Minibinder design against a Weissella exonuclease domain-containing protein

Target sequence: MLFTNLNNYVVFDLEMNGSNQIIEIGAIKVTGTQNIEKFSVIVNNPPVGSAMKSFKYITKSMGGKDGWITLEMISHGISEERALSRFMQFVGDYAIVGHAIIDGDVQLIKEGLQHHNLGKWDTRGKLYDTQQIHGAIAGNPQDISLMDLAEMYGIDLGKQKHRALPDAKETLAIFVAMKKAWR

Starting binder: MRRRREELLRRLQKLYLAGMPLSDIFFVMLAFAIIHNIPVDLKERFKAALRRFGRSNGDDAAFERRLDRSFDRAEREVLRSLRRSGRRRFRRRR

The two are predicted to dock like this:
């Protein structure tokens, strides 16, 4: 089945704390042509070491509901174990879509699942990475950013918020455009 | 163009091993060939790259047989899909 005809899939994105630990999971489940479900959780993995000072500074000036994740938001987040369990339930057996997820996001989730004894994530036959798909078609050694890929498809992303669900929505828009371009 | 083909194969191997279906791998090869106007047999080069990977993981002979059958099935599925959609892009590159 070509991805241009893929009807059931989950687009997701992660935010990390600078120490390669998950602090936010955002996802959108697409069923058929019009049904979408959203998933968003904040994970209680506060930054450590030198990243703590940077987060305190950013929180003071740029953080909040519609901005960067703050230390206060992280402190009220759920455990990584619970977040991953809920994410896996949300995904179910759907195909997985993301931008630049192969070397980072997917590995972090697999490692977290193993660490918390939550099982293995079998992505065989159902994983799609928009960065890698574009790079392959273009034959380009440079990894395209989400913003640049959106521009190529004429998608106006507006201001980047560095939040998982907004980035997942942007990835979904790009993936839909890619599907249409090759249909 | 040698560099672009190497990059295609490197990224396709990464995509396949991460879990992208073979039918989509083949489709991406066709898209590459169309966009770059190249009459090259990318199928055999990709299979060779996967065979090298399979040998390093110790599942050599069984892996290669499954790869050949799976790729042939995926190729037929992609070509059937393109025929139903009325798309002509791939045919112009043959």
């Amino acid at each position: 089945m070509l991805f241009t005809n893929l009807n059931n899939y989950v687009v997701f994105d992660l935010e990390m704390n600078g120490s390669n630990q998950i602090i936010e999971i955002g996802a959108i489940k697409v069923t058929g042509t019009q049904n979408i479900e959203k998933f968003s959780v904040i994970v209680n993995n506060p930054p450590v070491g030198s990243a703590m000072k940077s987060f305190k500074y950013i929180t003071k000036s740029m953080g909040g509901k519609d901005g960067w994740i703050t230390l206060e938001m992280i402190s009220h987040g759920i455990s990584e174990e619970r977040a991953l369990s809920r994410f896996m339930q949300f995904v179910g057996d759907y195909a997985i879509v993301g931008h630049a997820i192969i070397d980072g996001d997917v590995q972090l989730i697999k490692e977290g699942l193993q660490h918390h004894n939550l099982g293995k994530w079998d992505t065989r036959g159902k994983l799609y990475d928009t960065q890698q798909i574009h790079g392959a078609i273009a034959g380009n050694p440079q990894d395209i950013s989400l913003m640049d890929l959106a521009e190529m498809y004429g998608i106006d992303l507006g201001k980047q918020k560095h939040r998982a669900l907004p980035d997942a929505k942007e990835t979904l828009a790009i993936f839909v455009a890619m599907k249409k371009a090759w249909r | 163009m040698r560099r672009r083909r190497e990059e295609l194969l490197r990224r396709l191997q990464k995509l396949y091993l991460a879990g992208m279906p073979l039918s989509d791998i083949f489709f991406v090869m066709l898209a590459f060939a169309i966009i770059h106007n190249i009459p090259v047999d990318l199928k055999e080069r990709f299979k060779a790259a996967l065979r090298r990977f399979g040998r390093s993981n110790g599942d050599d002979a069984a892996f290669e047989r499954r790869l050949d059958r799976s790729f042939d099935r995926a190729e037929r599925e992609v070509l059937r899909s393109l025929r139903r959609s009325g798309r002509r892009r791939f045919r112009r590159r043959r």

Nothing here was measured; all structures and effects on binding are computed predictions.

1. Variant Glu7→Gln + Val28→Phe is predicted to behave as a severely compromised binder. Gln7, in the binder's first helix, only grazes the target's Gly139–Pro141 loop, where glutamate packed. In helix 2, Phe28 trades target Ala136 for Phe3, Ile133 and Ile137, while binder Arg11 loses its salt bridge to target Asp143. The larger ring may displace helix 1, though the two swaps cannot be separated.

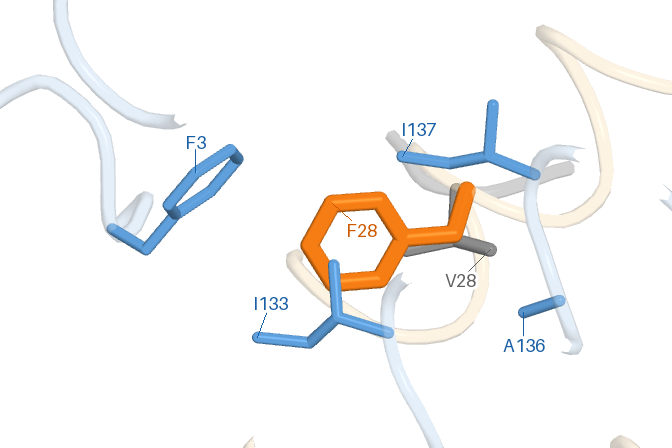
Val28→Phe with target Phe3, Ile133, Ala136 and Ile137 (old side chain gray, new orange, target blue). Only one of the repeated predictions is pictured each time, with dashes for its possible hydrogen bonds; only those that persist from model to model count as bonds in the text.

2. Arg11→Tyr + Arg87→Lys, compared with the working design, is predicted to reduce affinity sharply, leaving no reliable pose. Binder Arg11 hydrogen-bonds to target Gln132 and the backbone of Asn140 and Pro141, and pairs with Asp143. Tyrosine cannot supply that charge or spread of donors. Binder Arg87 has no lasting contact, making position 11 the likelier cause.

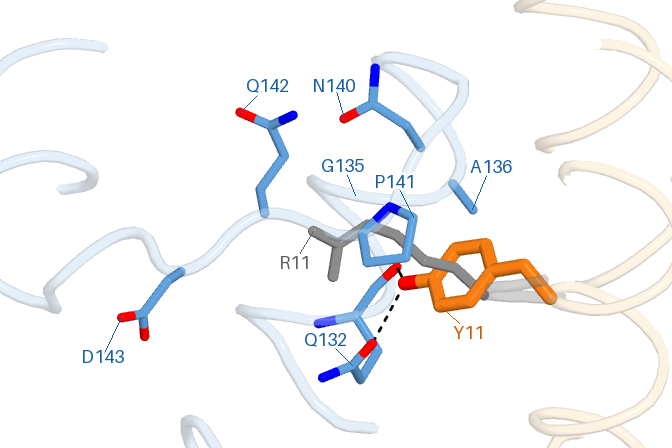
Arg11→Tyr with target Gln132, Asn140, Pro141 and Asp143.

3. Next is Arg11→Leu + Leu15→Phe. Predicted verdict: a large loss, with no dependable placement. Leucine offers none of Arg11's polar bonds, and phenylalanine may crowd the spot where binder Leu15 rests on target Gln132 and Ile133.

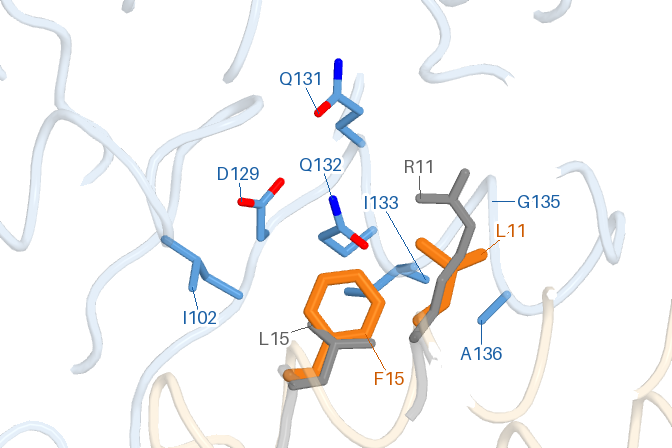
Arg11→Leu + Leu15→Phe overlaid on the earlier pose, with target Gln132, Ile133 and Ala136.

4. Variant Leu12→Ile + Phe90→Arg is modelled as an improved binder and becomes the working design. In helix 1, Ile12 only brushes target Ala136, against which leucine packed. Position 90, in the binder's tail, holds no stable contact before or after. The contacts do not explain the gain.

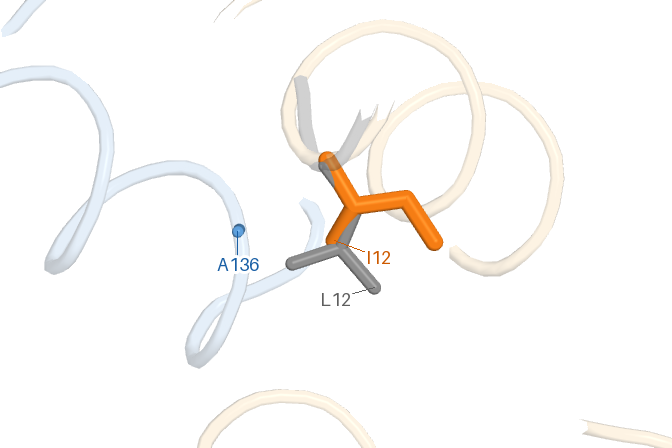
Leu12→Ile with target Ala136.

5. Arg11→Asn + Ala31→Tyr is predicted to weaken binding greatly, and the pose becomes uncertain. Asparagine is polar, but short and uncharged, so it probably cannot span from target Gln132 to Asp143 as arginine does. Tyrosine also adds considerable bulk where binder Ala31 fits against target Ile137 and Trp182.

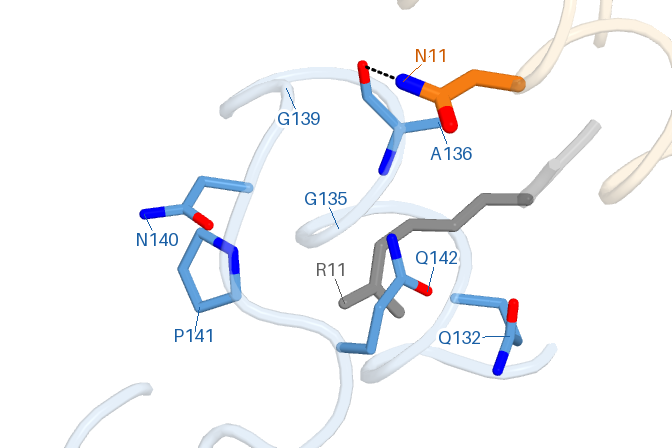
Arg11→Asn with target Gln132, Asn140, Pro141 and Gln142.

6. For Asp24→Tyr + Phe27→Leu, the computed verdict is a heavy loss, with no settled pose. In helix 2, Asp24 hydrogen-bonds to target Tyr128 and the Phe3 backbone, while Phe27 covers target Leu2, Phe3, Thr4 and Trp182. Replacing a compact acceptor and shrinking the neighbouring ring plausibly undoes the hold on the target's N-terminus.

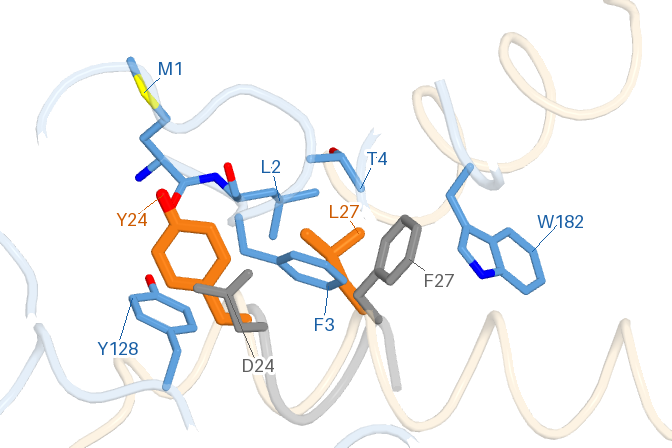
Asp24→Tyr + Phe27→Leu overlaid on the earlier pose, with target Leu2, Phe3, Tyr128 and Trp182.

7. Variant Leu8→Pro + Phe32→Trp is expected to be a much poorer binder. Pro8 keeps just a trace of leucine's contact with target Ala136, and Trp32 retains target Ile137 but loses Gly139. Proline lacks the backbone NH a helix needs, so distortion of helix 1 is a reasonable suspect.

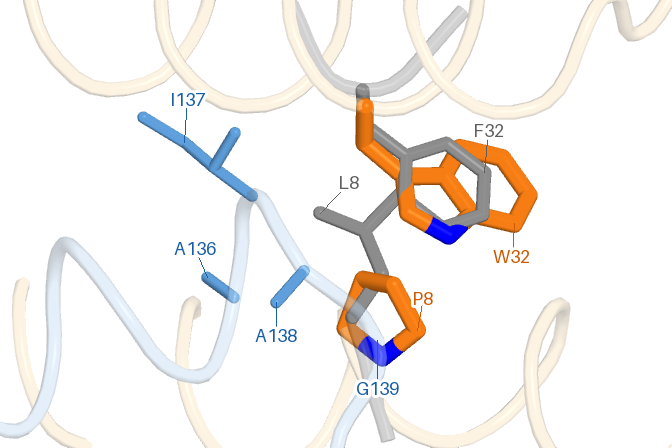
Leu8→Pro + Phe32→Trp with target Ala136, Ile137 and Gly139.

8. Met20→Trp + Phe32→Trp is predicted to cut affinity steeply, with no trustworthy pose. Met20, in the loop between the binder's first two helices, lies on target Tyr128 and Ile133, where a rigid indole may not fit. The previous variant still docked with Trp32, which points toward position 20, although Trp32 may also carry a cost.

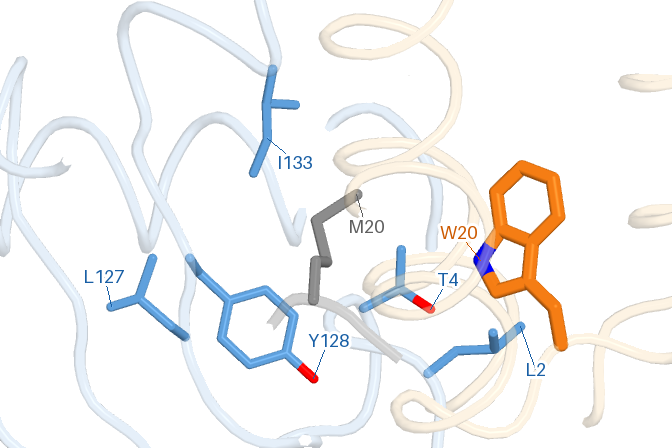
Met20→Trp overlaid on the earlier pose, with target Leu127, Tyr128 and Ile133.

9. Asp24→Pro + Val28→Gln comes next. Modelled verdict: a large loss, without a credible docking. Proline cannot reproduce Asp24's hydrogen bonds to target Phe3 and Tyr128. Glutamine brings a polar amide to the nonpolar patch of target Ala136 and Ile137 that valine covered, so either swap could be responsible.

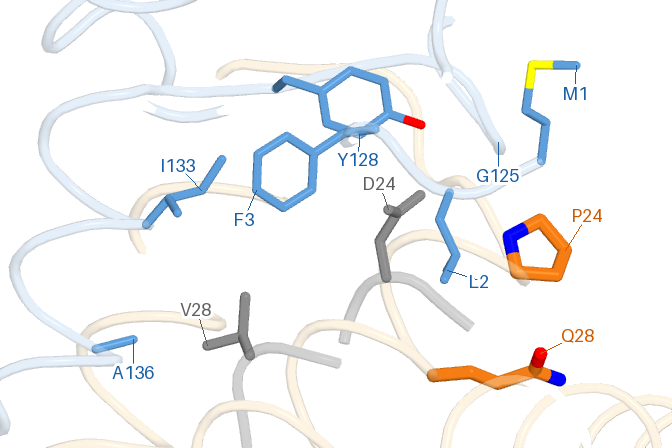
Asp24→Pro + Val28→Gln overlaid on the earlier pose, with target Phe3, Tyr128, Ile133 and Ala136.

10. Variant Ile12→Leu + Ile35→Leu is predicted to be a weaker binder. Position 12 skims target Ala136 with either side chain, while position 35, late in helix 2, moves from target Trp182 to Ile137. Losing the tryptophan contact may matter, but the variant also reverses part of an earlier gain.

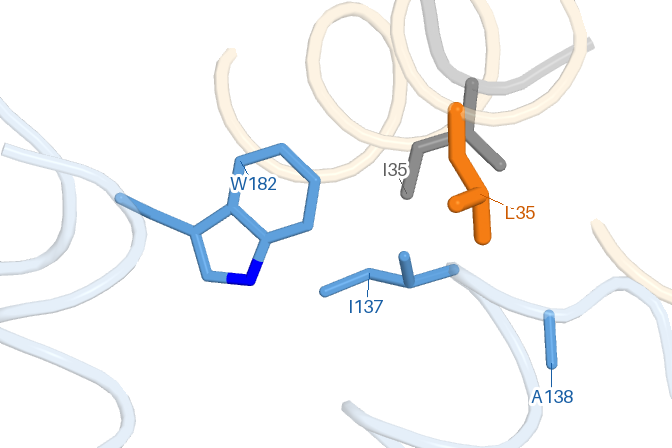
Ile35→Leu with target Ile137, Ala138 and Trp182.

11. Ser81→His + Arg88→Pro, compared with the working design, is predicted to enhance affinity, and both swaps are carried forward. In helix 4, Ser81 packs against target Trp182 and hydrogen-bonds to its backbone; histidine extends both interactions to Arg183. Position 88, in the binder's tail, stays without a steady contact. Histidine's longer reach is a plausible explanation, though a contribution from proline cannot be excluded.

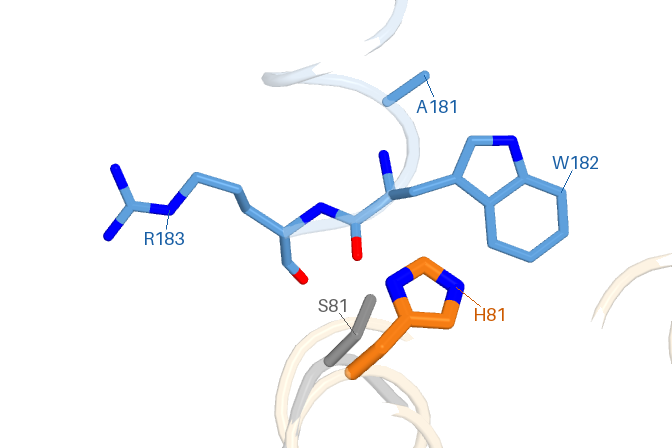
Ser81→His with target Ala181, Trp182 and Arg183.

12. For Val28→Ile + Ala31→Val, the predicted verdict is a loss. Ile28 leaves target Ala136 and Ile137 for Ile133, Val31 keeps target Ile137 and Trp182, and binder Phe32 loses target Gly139. The added bulk may alter how helix 2 sits, even though both swaps remain hydrophobic.

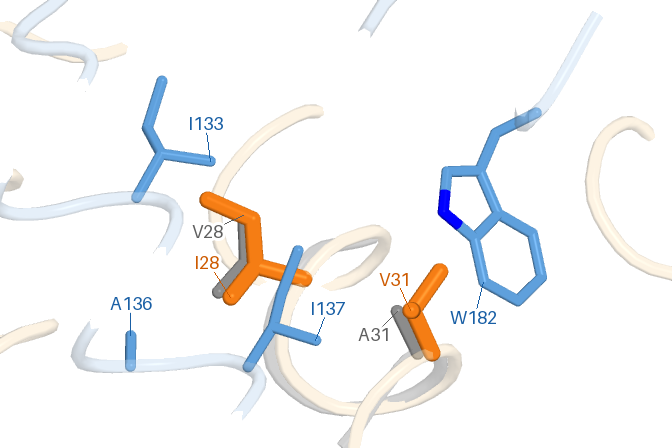
Val28→Ile + Ala31→Val with target Ile133, Ala136, Ile137 and Trp182.

13. Variant Pro21→Asn + Asp24→Ile is modelled as a badly compromised binder with no well-defined pose. Binder Pro21 sits against target Gly125 and Tyr128 and probably stiffens the loop leading into helix 2. Isoleucine, like tyrosine and proline before it, lacks the carboxylate with which Asp24 engages target Phe3 and Tyr128.

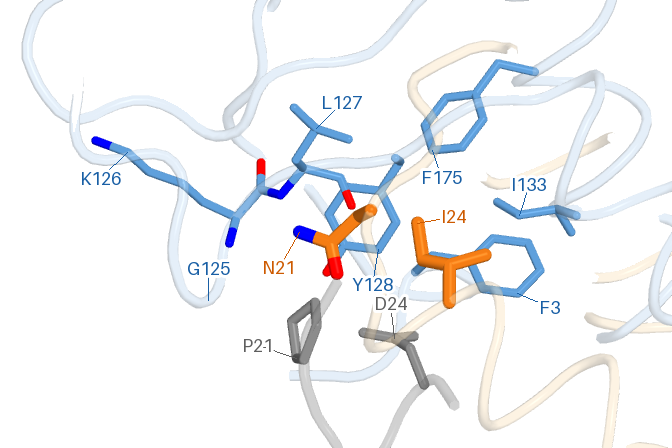
Pro21→Asn + Asp24→Ile overlaid on the earlier pose, with target Phe3, Gly125 and Tyr128.

14. Glu7→Val + Ser23→Asp is predicted to preserve affinity, and the working design stands. Val7 packs against target Gly139, Asn140 and Pro141 as glutamate did, suggesting that charge is dispensable here. Position 23 remains at the fringe of the target's N-terminus. Binder Met20 picks up a backbone hydrogen bond to target Leu127, with no net benefit.

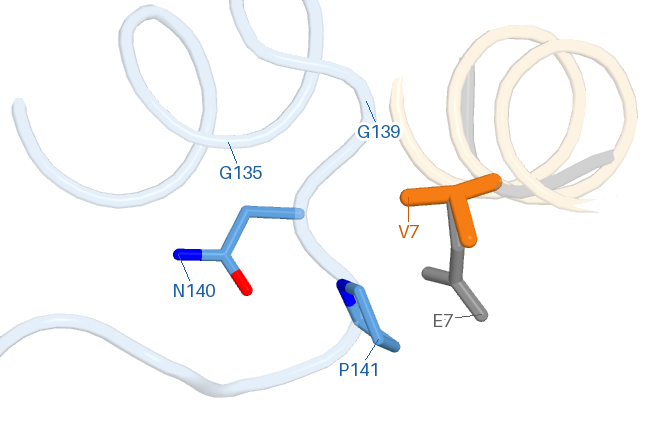
Glu7→Val with target Gly139, Asn140 and Pro141.

15. Next is Arg3→Lys + Glu77→Lys. Computed verdict: a large loss. Binder position 3 has no persistent contact either way. In helix 4, Lys77 keeps target Leu2 and adds a hydrogen bond to Asn5, but binder Phe27 loses Leu2, and His81 loses its bond to the target's Trp182 backbone. The charge reversal may unsettle neighbouring contacts that are worth more than the new bond.

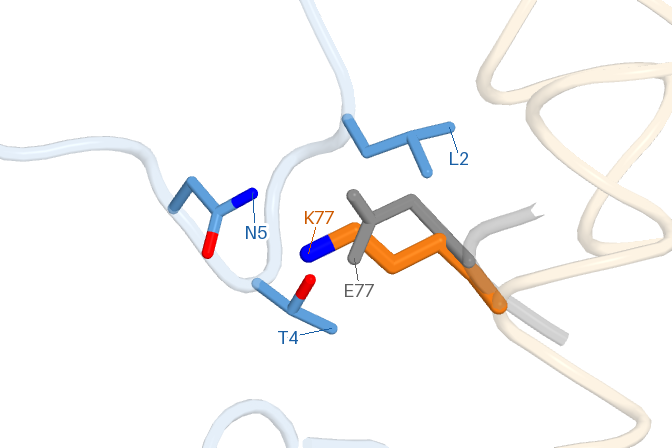
Glu77→Lys with target Leu2, Thr4 and Asn5.

16. Variant Phe27→Tyr + Val28→Asn is expected to bind far less well, and its placement is unresolved. Both swaps add polar groups to the face of helix 2 that meets target Leu2, Phe3, Ala136, Ile137 and Trp182. Burying a hydroxyl and an amide without partners would be costly, which may account for the result.

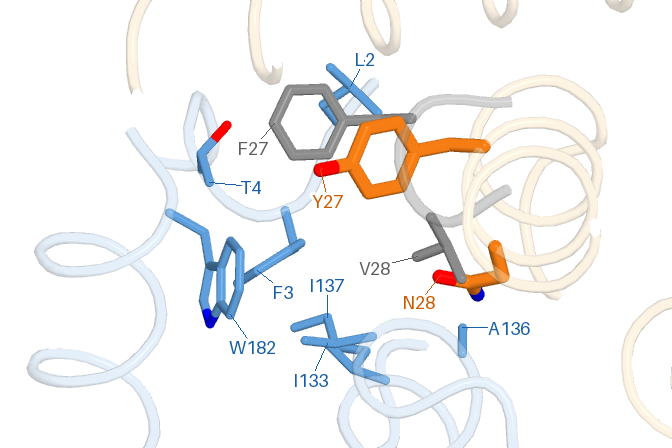
Phe27→Tyr + Val28→Asn with target Leu2, Phe3, Ala136, Ile137 and Trp182.

17. Glu7→Val + Ala31→Leu, compared with the working design, is predicted to leave affinity about the same and is not adopted. Val7 again holds the target's Gly139–Pro141 loop, and Leu31 keeps target Ile137 and Trp182. Binder Ile12 gains packing on target Ala136, while His36 loses a bond to the target's Ile137 backbone. Position 31 can therefore accept a larger side chain, so size alone does not explain the losses with valine and tyrosine.

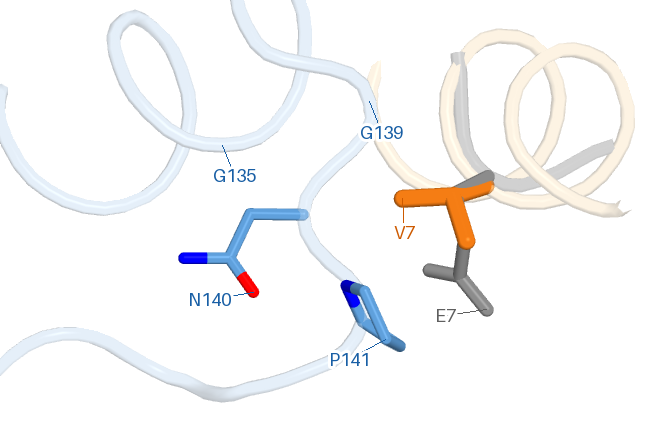
Glu7→Val with target Gly139, Asn140 and Pro141.

18. For Arg73→Lys + Glu77→Ala, the predicted verdict is neutral, and the working design is unchanged. Lys73 rests on target Leu2, which arginine only grazed, and Ala77 retains glutamate's contact with it. The acid at 77 appears unnecessary, suggesting that the earlier Lys77 variant suffered from something other than its removal.

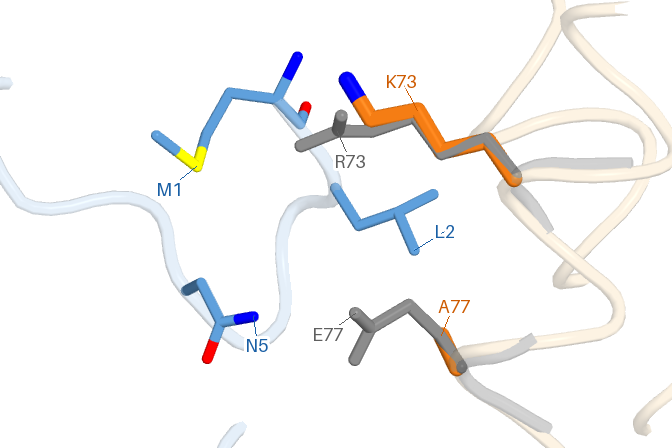
Arg73→Lys + Glu77→Ala with target Met1, Leu2 and Asn5.

The best design is variant 11, carrying Leu12→Ile + Ser81→His + Arg88→Pro + Phe90→Arg. It is predicted to bind far better than the start, with a confidently modelled interface.

Final binder: MRRRREELLRRIQKLYLAGMPLSDIFFVMLAFAIIHNIPVDLKERFKAALRRFGRSNGDDAAFERRLDRSFDRAEREVLRHLRRSGRPRRRRRR

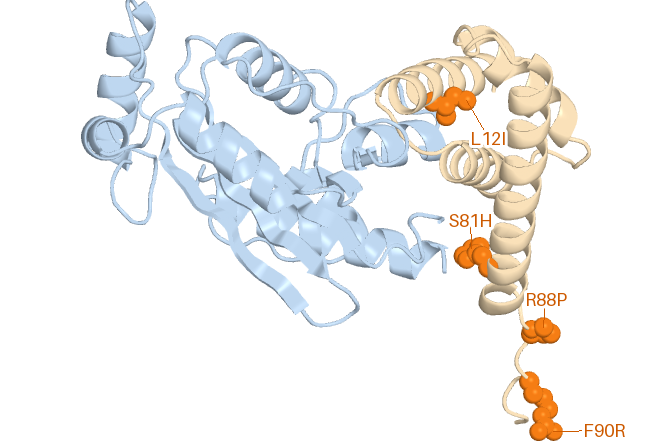
The final complex, with the target pale blue, the binder pale orange and side chains that differ from the start as orange spheres.

Because all swaps came in pairs, the preferences at single positions are inferences. The predictions favor two polar anchors on the binder: Arg11, linking target Gln132, Asp143 and the backbone between Asn140 and Gln142, and Asp24, bonding to target Phe3 and Tyr128. Every variant replacing either loses a reliable pose. Binder Lys14's salt bridge to target Asp103 and Gly19's backbone bonds to target Gly125–Leu127 are present in both the starting and final models, but are untested.

Around these anchors, the predictions favor fitted nonpolar side chains: binder Leu15 and Met20 against target Ile133, Phe27 over the target's N-terminus, Val28 and Phe32 on target Ile137, and Ala31 and Ile35 against target Trp182. Histidine at binder position 81 suits the target's C-terminus, while valine at 7, leucine at 31 and alanine at 77 appear tolerated. The modelled results argue against new bulky rings at 15, 20, 28, 31 or 32, polar groups at 27 or 28, proline at 8 and lysine at 77.